The target is a bacterial UPF0033 domain-containing protein.

Target sequence: MAEKFVDARGLSCPQPVLDTKKALEEIKHGTVEVLVDTVTSKENVSRMAKKNSCQVEVETLDDGEFKLLITKTES

Starting minibinder: LNFKDKAIIIYITYRIAVLYKRVMALKREYRRKAKRGEGSAALLREIERIDRELNRLEQMLFKQSDEVQNKVLSLIMILLW

All structures and binding outcomes here were predicted by computation, and none was measured in an assay.

Round 1 made the change Leu73Tyr in the binder's third helix, where the leucine had rested against target Leu18. The prediction was that this would improve binding. Tyr73 kept the contact with Leu18 and also reached Val17 and Lys21 on the same target helix. Its larger ring probably covered more of the nonpolar surface there, which can include the hydrocarbon stem of a lysine. This variant became the template, meaning the best design so far and the one on which further changes were made.

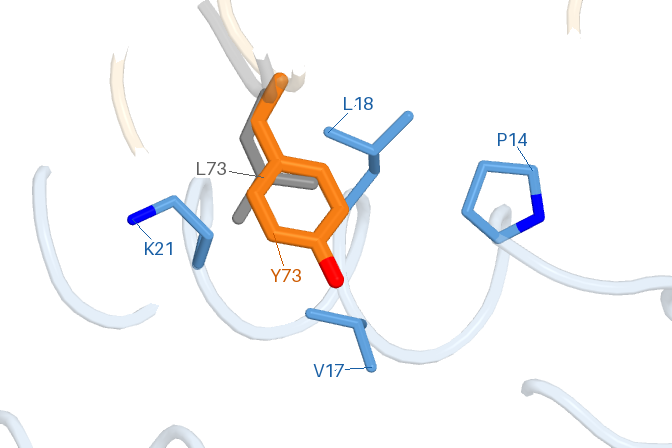
Leu73Tyr beside target Pro14, Val17, Leu18 and Lys21, with the old side chain in gray, the new one in orange and target residues in blue. Dashes in these pictures mark polar contacts in a single prediction; the description keeps to bonds found in a majority of the models.

Round 2 combined Asp51Tyr in helix 2 with Tyr73Val. Asp51 had hydrogen-bonded to target Ser12, while Tyr73 had covered target Val17, Leu18 and Lys21. In summary, the pair was a large predicted setback. The binder could not be placed reliably on the target, so there were no new contacts to interpret. Replacing a small hydrogen-bond acceptor with a bulky ring could have hurt, as could shrinking residue 73, but the two effects could not be separated. The template stayed as it was.

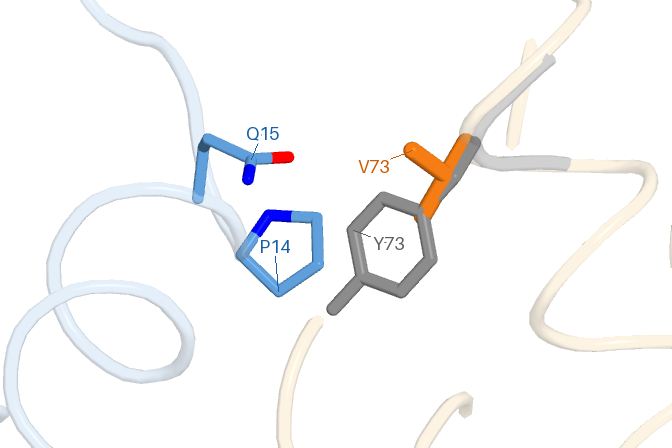
Tyr73Val, with the earlier binder superimposed on the new pose and target Pro14 and Gln15 drawn.

Round 3 paired Ile16Met in helix 1 with Glu58Met in helix 2. Both old residues had touched target Pro14, and Glu58 had also lain against target Asn44 and hydrogen-bonded to it. Under these changes, predicted affinity went up sharply. Met16 still touched Pro14, while Met58 contacted target Cys13, Pro14, Val17 and Asn44. Elsewhere, binder Tyr20 gained contact with Pro14, and binder Gln59 formed a hydrogen bond to target Arg47. Flexible, uncharged side chains probably suited this largely nonpolar patch, where burying a glutamate would be costly. This round alone could not divide the credit, and both methionines entered the template.

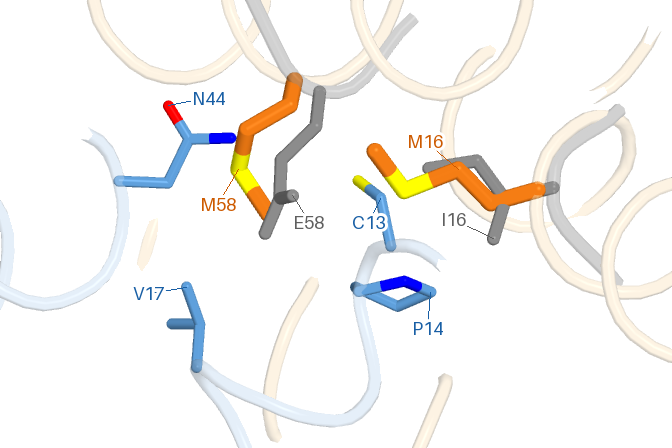
Ile16Met and Glu58Met with target Cys13, Pro14, Val17 and Asn44.

Round 4 tried Asn55Glu in helix 2, where the asparagine had touched target Thr40 and hydrogen-bonded to target Asn44. The computed call was that binding went down. Glu55 made both of the same contacts, so these did not explain the loss. The added charge or length may have been unwelcome, and the template kept Asn55.

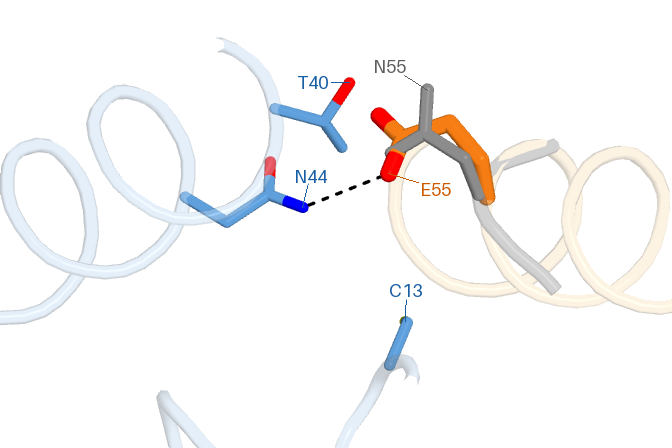
Asn55Glu with target Cys13, Thr40 and Asn44.

Round 5 introduced Phe62Tyr in helix 2, adding a hydroxyl to a ring that had lain against target Asn44 and Arg47. With the tyrosine in place, the binder was predicted to fall far short of the template. Tyr62 retained both contacts and added a hydrogen bond to the backbone of Asn44. However, binder Asn55 lost its bond to Asn44, binder Gln59 lost its bond to Arg47, and binder Tyr20 came away from target Pro14. Accommodating the hydroxyl seemingly disturbed more than the new bond repaid, and Phe62 was retained.

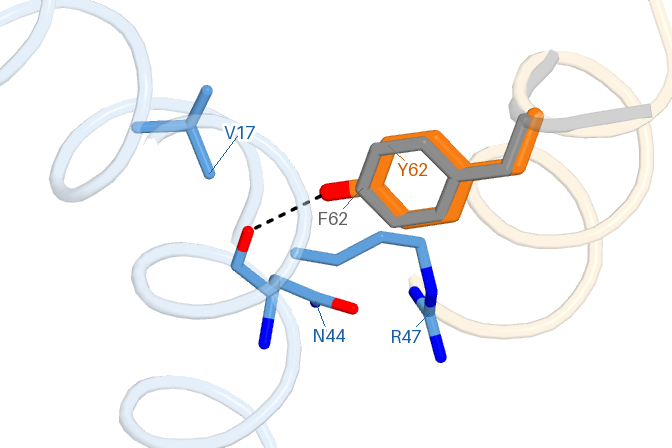
Phe62Tyr with target Val17, Asn44 and Arg47.

Round 6 tested Lys27Met in helix 1. The lysine had hydrogen-bonded to Ser12 and the backbone of Gly10, both in a target loop. If this change were made, the prediction went, binding would be badly compromised. Met27 only grazed those two residues, and binder Ile76 lost contact with target Pro14. Methionine has much of lysine's reach but cannot donate a hydrogen bond, which suggested that the loop needed the polar tip. The change was dropped.

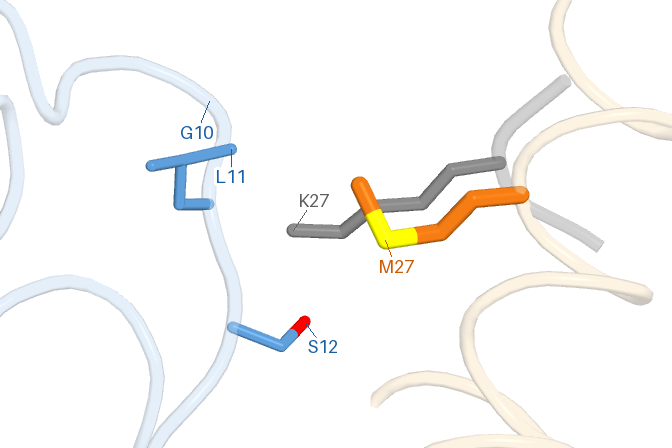
Lys27Met with target Gly10, Leu11 and Ser12.

Round 7 made Lys27Ser, putting a small polar residue in place of the same lysine that bonded to target Gly10 and Ser12. The modelled result amounted to a major setback. Ser27 made no lasting contact with the target. Binder Asn70 gained a hydrogen bond to target Lys21 and binder Tyr73 reached target Met48, but these did not compensate. Serine can donate a hydrogen bond, yet was probably too short to deliver one here. Lys27 stayed in the template.

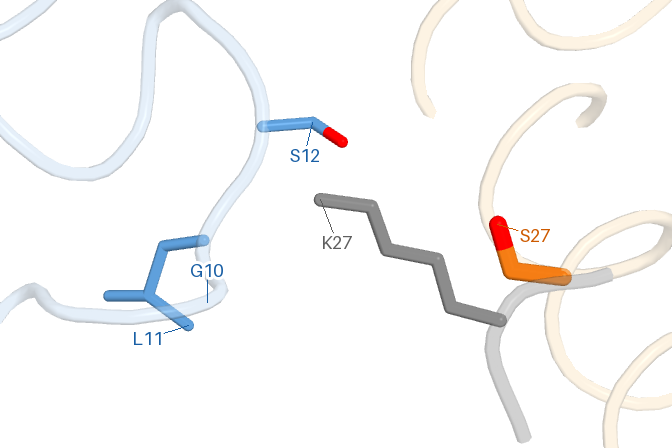
Lys27Ser with target Gly10, Leu11 and Ser12.

Round 8 applied Met16Ile, restoring the starting residue where methionine had touched target Pro14, while leaving binder Met58 in place. Under this change, computed affinity fell steeply. Ile16 still touched Pro14, but Met58 lost target Val17 and binder Ile76 lost Pro14. Isoleucine branches close to the backbone and is less adaptable, so it may have kept its neighbors from settling against the target. This indicated that Met16 mattered in its own right, at least alongside Met58, and it was kept.

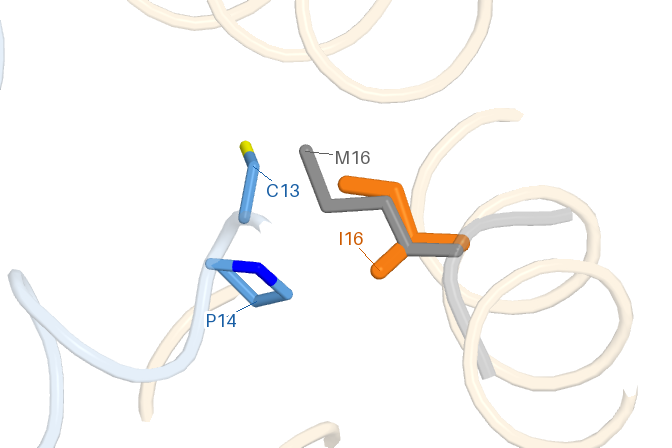
Met16Ile with target Cys13 and Pro14.

Round 9 changed adjacent helix 2 residues through Leu54Phe and Asn55Tyr. Leu54 had touched target Cys13, and Asn55 had touched target Thr40 and bonded to target Asn44. The call for the pair was that predicted binding was far down. No dependable bound arrangement emerged. Two aromatic rings may have crowded a closely fitted part of the interface, though there were no trustworthy contacts to check this against. Neither change was carried forward.

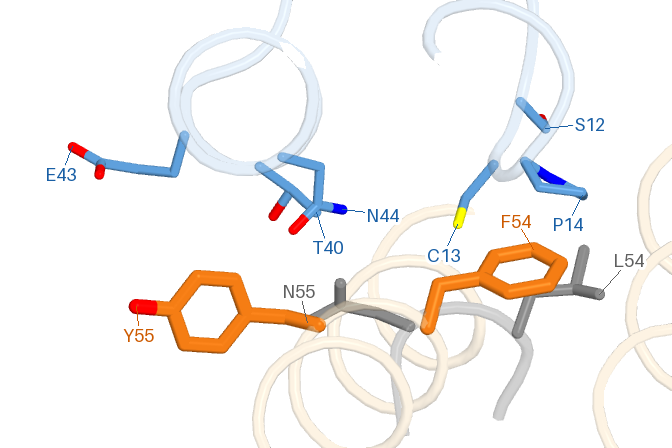
Leu54Phe and Asn55Tyr with target Ser12, Cys13, Pro14, Thr40, Glu43 and Asn44.

Round 10 took Asn55Tyr alone, again replacing the partner of target Thr40 and Asn44. With Tyr55 in place, the modelled binder underperformed the template. The tyrosine still touched Thr40 but hydrogen-bonded to target Glu43 instead of Asn44, and binder Met58 lost contact with target Pro14. The ring probably fitted less neatly than the compact amide. Because the loss was milder than in round 9, Leu54Phe had likely added to the damage there. The template was unchanged.

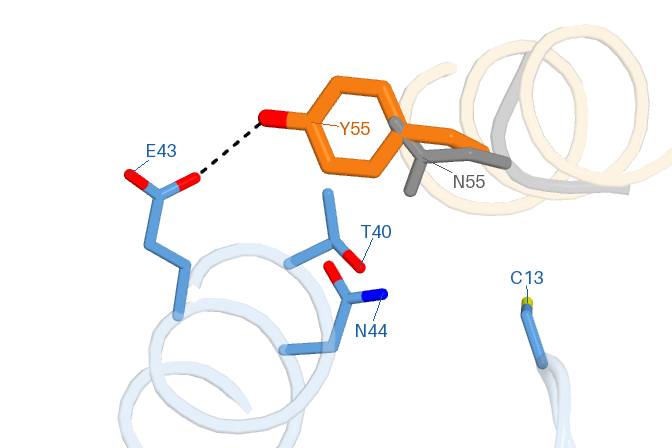
Asn55Tyr with target Cys13, Thr40, Glu43 and Asn44.

Round 11 made Gln69Leu in helix 3, where the template's glutamine had only brushed target Lys51. This change was expected to leave binding essentially untouched. Leu69 settled against Lys51, presumably along its hydrocarbon stem, but the closer contact seemed to be worth little. Gln69 remained.

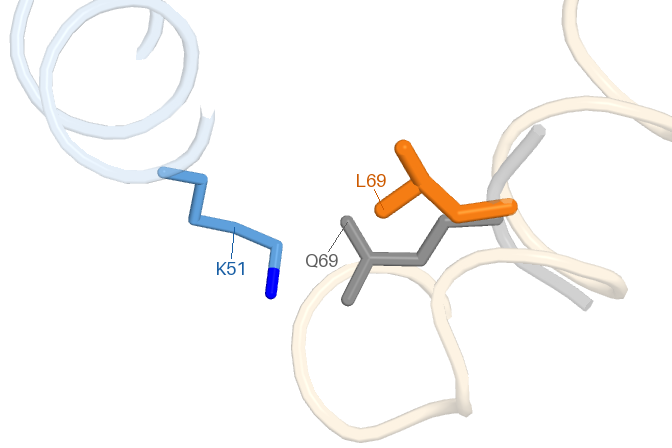
Gln69Leu with target Lys51.

Round 12 tried Trp81Gln at the binder's C-terminus. The tryptophan had touched target Gln15 and Leu18 in the starting design, but had no persistent target contact in the template. The summary for Trp81Gln was a predicted improvement. Gln81 did not engage the target either, so the contacts offered no explanation. One possibility was that a polar residue suited a loose chain end better than a large, unused aromatic ring. The change joined the template.

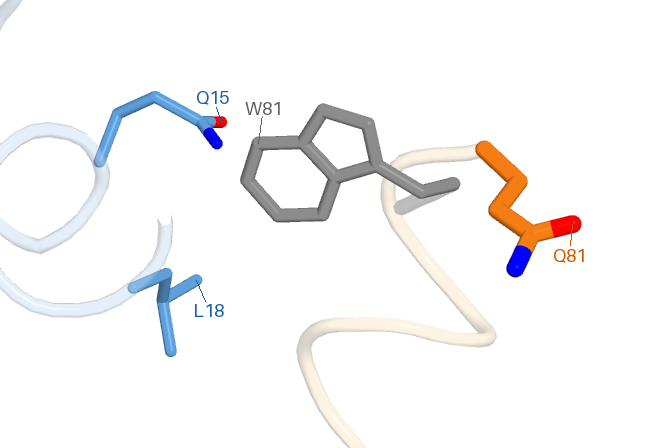
Trp81Gln with target Gln15 and Leu18.

Round 13 introduced Val18Lys in binder helix 1, at a position with no consistent target partner. Under this change, predicted affinity held steady. The lysine also stayed clear of the target, which probably explained why its added charge and length made little difference. The template kept its valine.

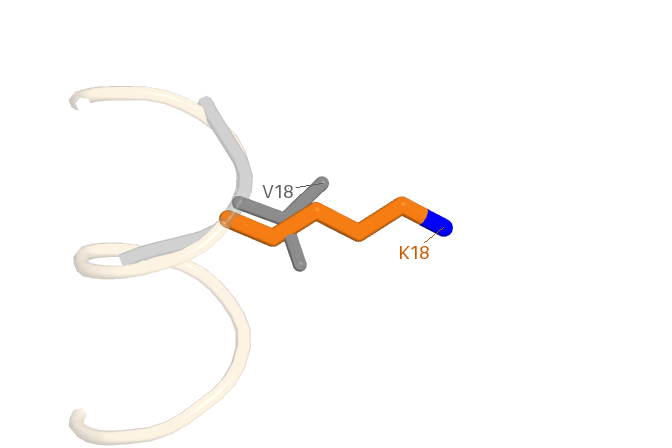
Val18Lys on the binder, with no target residue near enough to be drawn.

Round 14 tested Met24Tyr in helix 1, where the methionine had leaned on target Leu11. Here the call was that computed binding stayed flat. Tyr24 found no stable contact, and binder Arg31 lost a hydrogen bond to the backbone of target Gly10. Those interactions apparently contributed little, or their loss was offset in a way the contacts did not show. Met24 was retained.

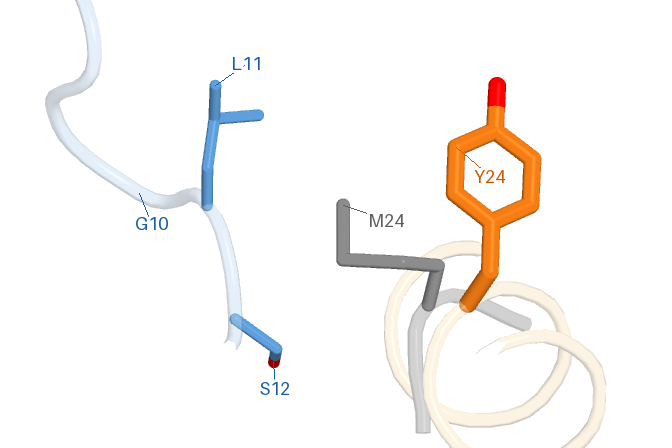
Met24Tyr with target Gly10, Leu11 and Ser12.

Round 15 made Leu80His at the end of helix 3, where the leucine had made only glancing contact with target Gln15 and Leu18. With the histidine in place, the binder was predicted to roughly match the template. His80 hydrogen-bonded to Gln15, while binder Tyr20 lost its own bond to Gln15 and its contacts with target Cys13 and Pro14. The gain and losses probably cancelled out, and the change was not adopted.

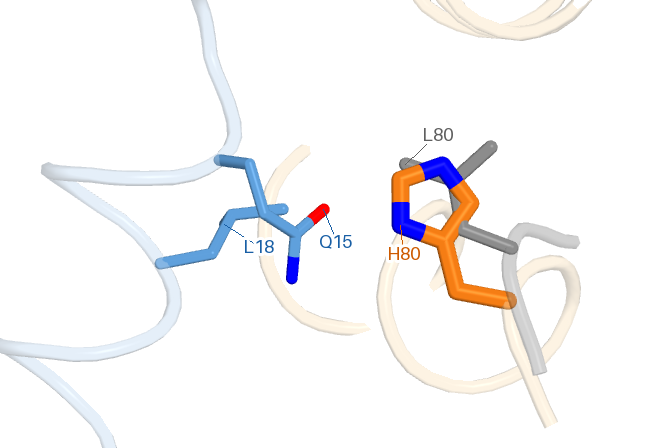
Leu80His with target Gln15 and Leu18.

Round 16 combined Lys27Arg with Gln69Leu. Lys27 had bonded to target Ser12 and the Gly10 backbone, and in this template Gln69 had rested against target Lys51. If both changes were made, binding was expected to stay about the same. Arg27 kept the bond to Ser12 but not to Gly10, and Leu69 maintained the Lys51 contact. Binder Arg31 also lost its bond to Gly10, while binder Phe62 gained contact with target Met48. Since Gln69Leu alone had been neutral on an earlier template, arginine seemed a tolerable substitute, probably because it too is a long, positively charged hydrogen-bond donor. Neither change was kept.

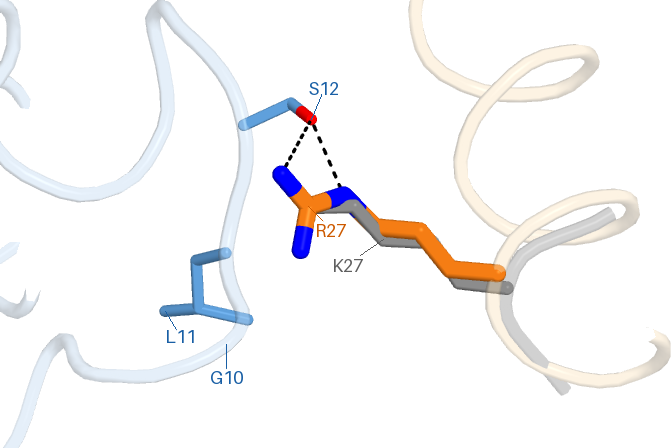
Lys27Arg with target Gly10, Leu11 and Ser12.

The best design overall was the template from round 12, carrying Ile16Met, Glu58Met, Leu73Tyr and Trp81Gln. It was predicted to bind far better than the starting minibinder, and its interface was modelled with confidence.

Final sequence: LNFKDKAIIIYITYRMAVLYKRVMALKREYRRKAKRGEGSAALLREIERIDRELNRLMQMLFKQSDEVQNKVYSLIMILLQ

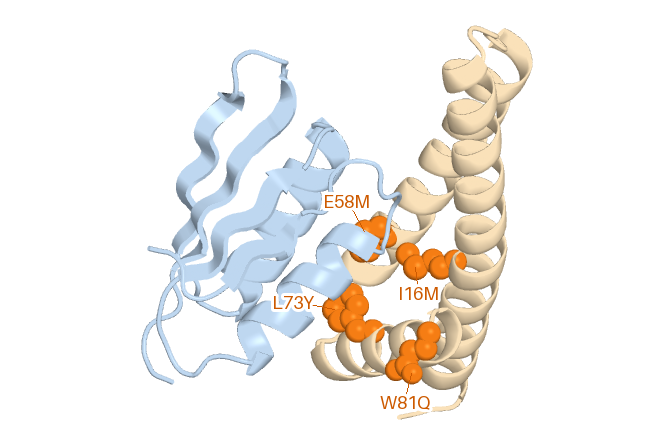
The whole final complex, with the target in pale blue, the binder in pale orange and the side chains that differ from the start as orange spheres.

For this target, the predictions favored broad, mostly nonpolar coverage of its Cys13, Pro14, Val17 and Leu18. On the binder, that meant flexible methionines at 16 and 58 and a tyrosine at 73, supported by Tyr20, Leu54, Ile76 and Met77. At the target's Gly10 to Ser12 loop, they favored a long, positive hydrogen-bond donor at binder position 27, with binder Asp51 also bonding to Ser12. Along the target helix bearing Thr40, Asn44 and Arg47, the preferred binder arrangement was a small neutral amide at 55, hydrogen bonds from Gln59 and a plain phenyl ring at 62. Binder positions 18, 24, 69 and 80 tolerated the substitutions tried, and glutamine was preferred to tryptophan at 81.

The predictions argued against isoleucine at binder position 16, a short or nonpolar residue at 27, an acid or a bulky ring at 55 (especially with another ring at 54), a hydroxyl on the ring at 62, and tyrosine at 51 combined with valine at 73. A new hydrogen bond brought no predicted benefit when it came at the expense of neighboring contacts.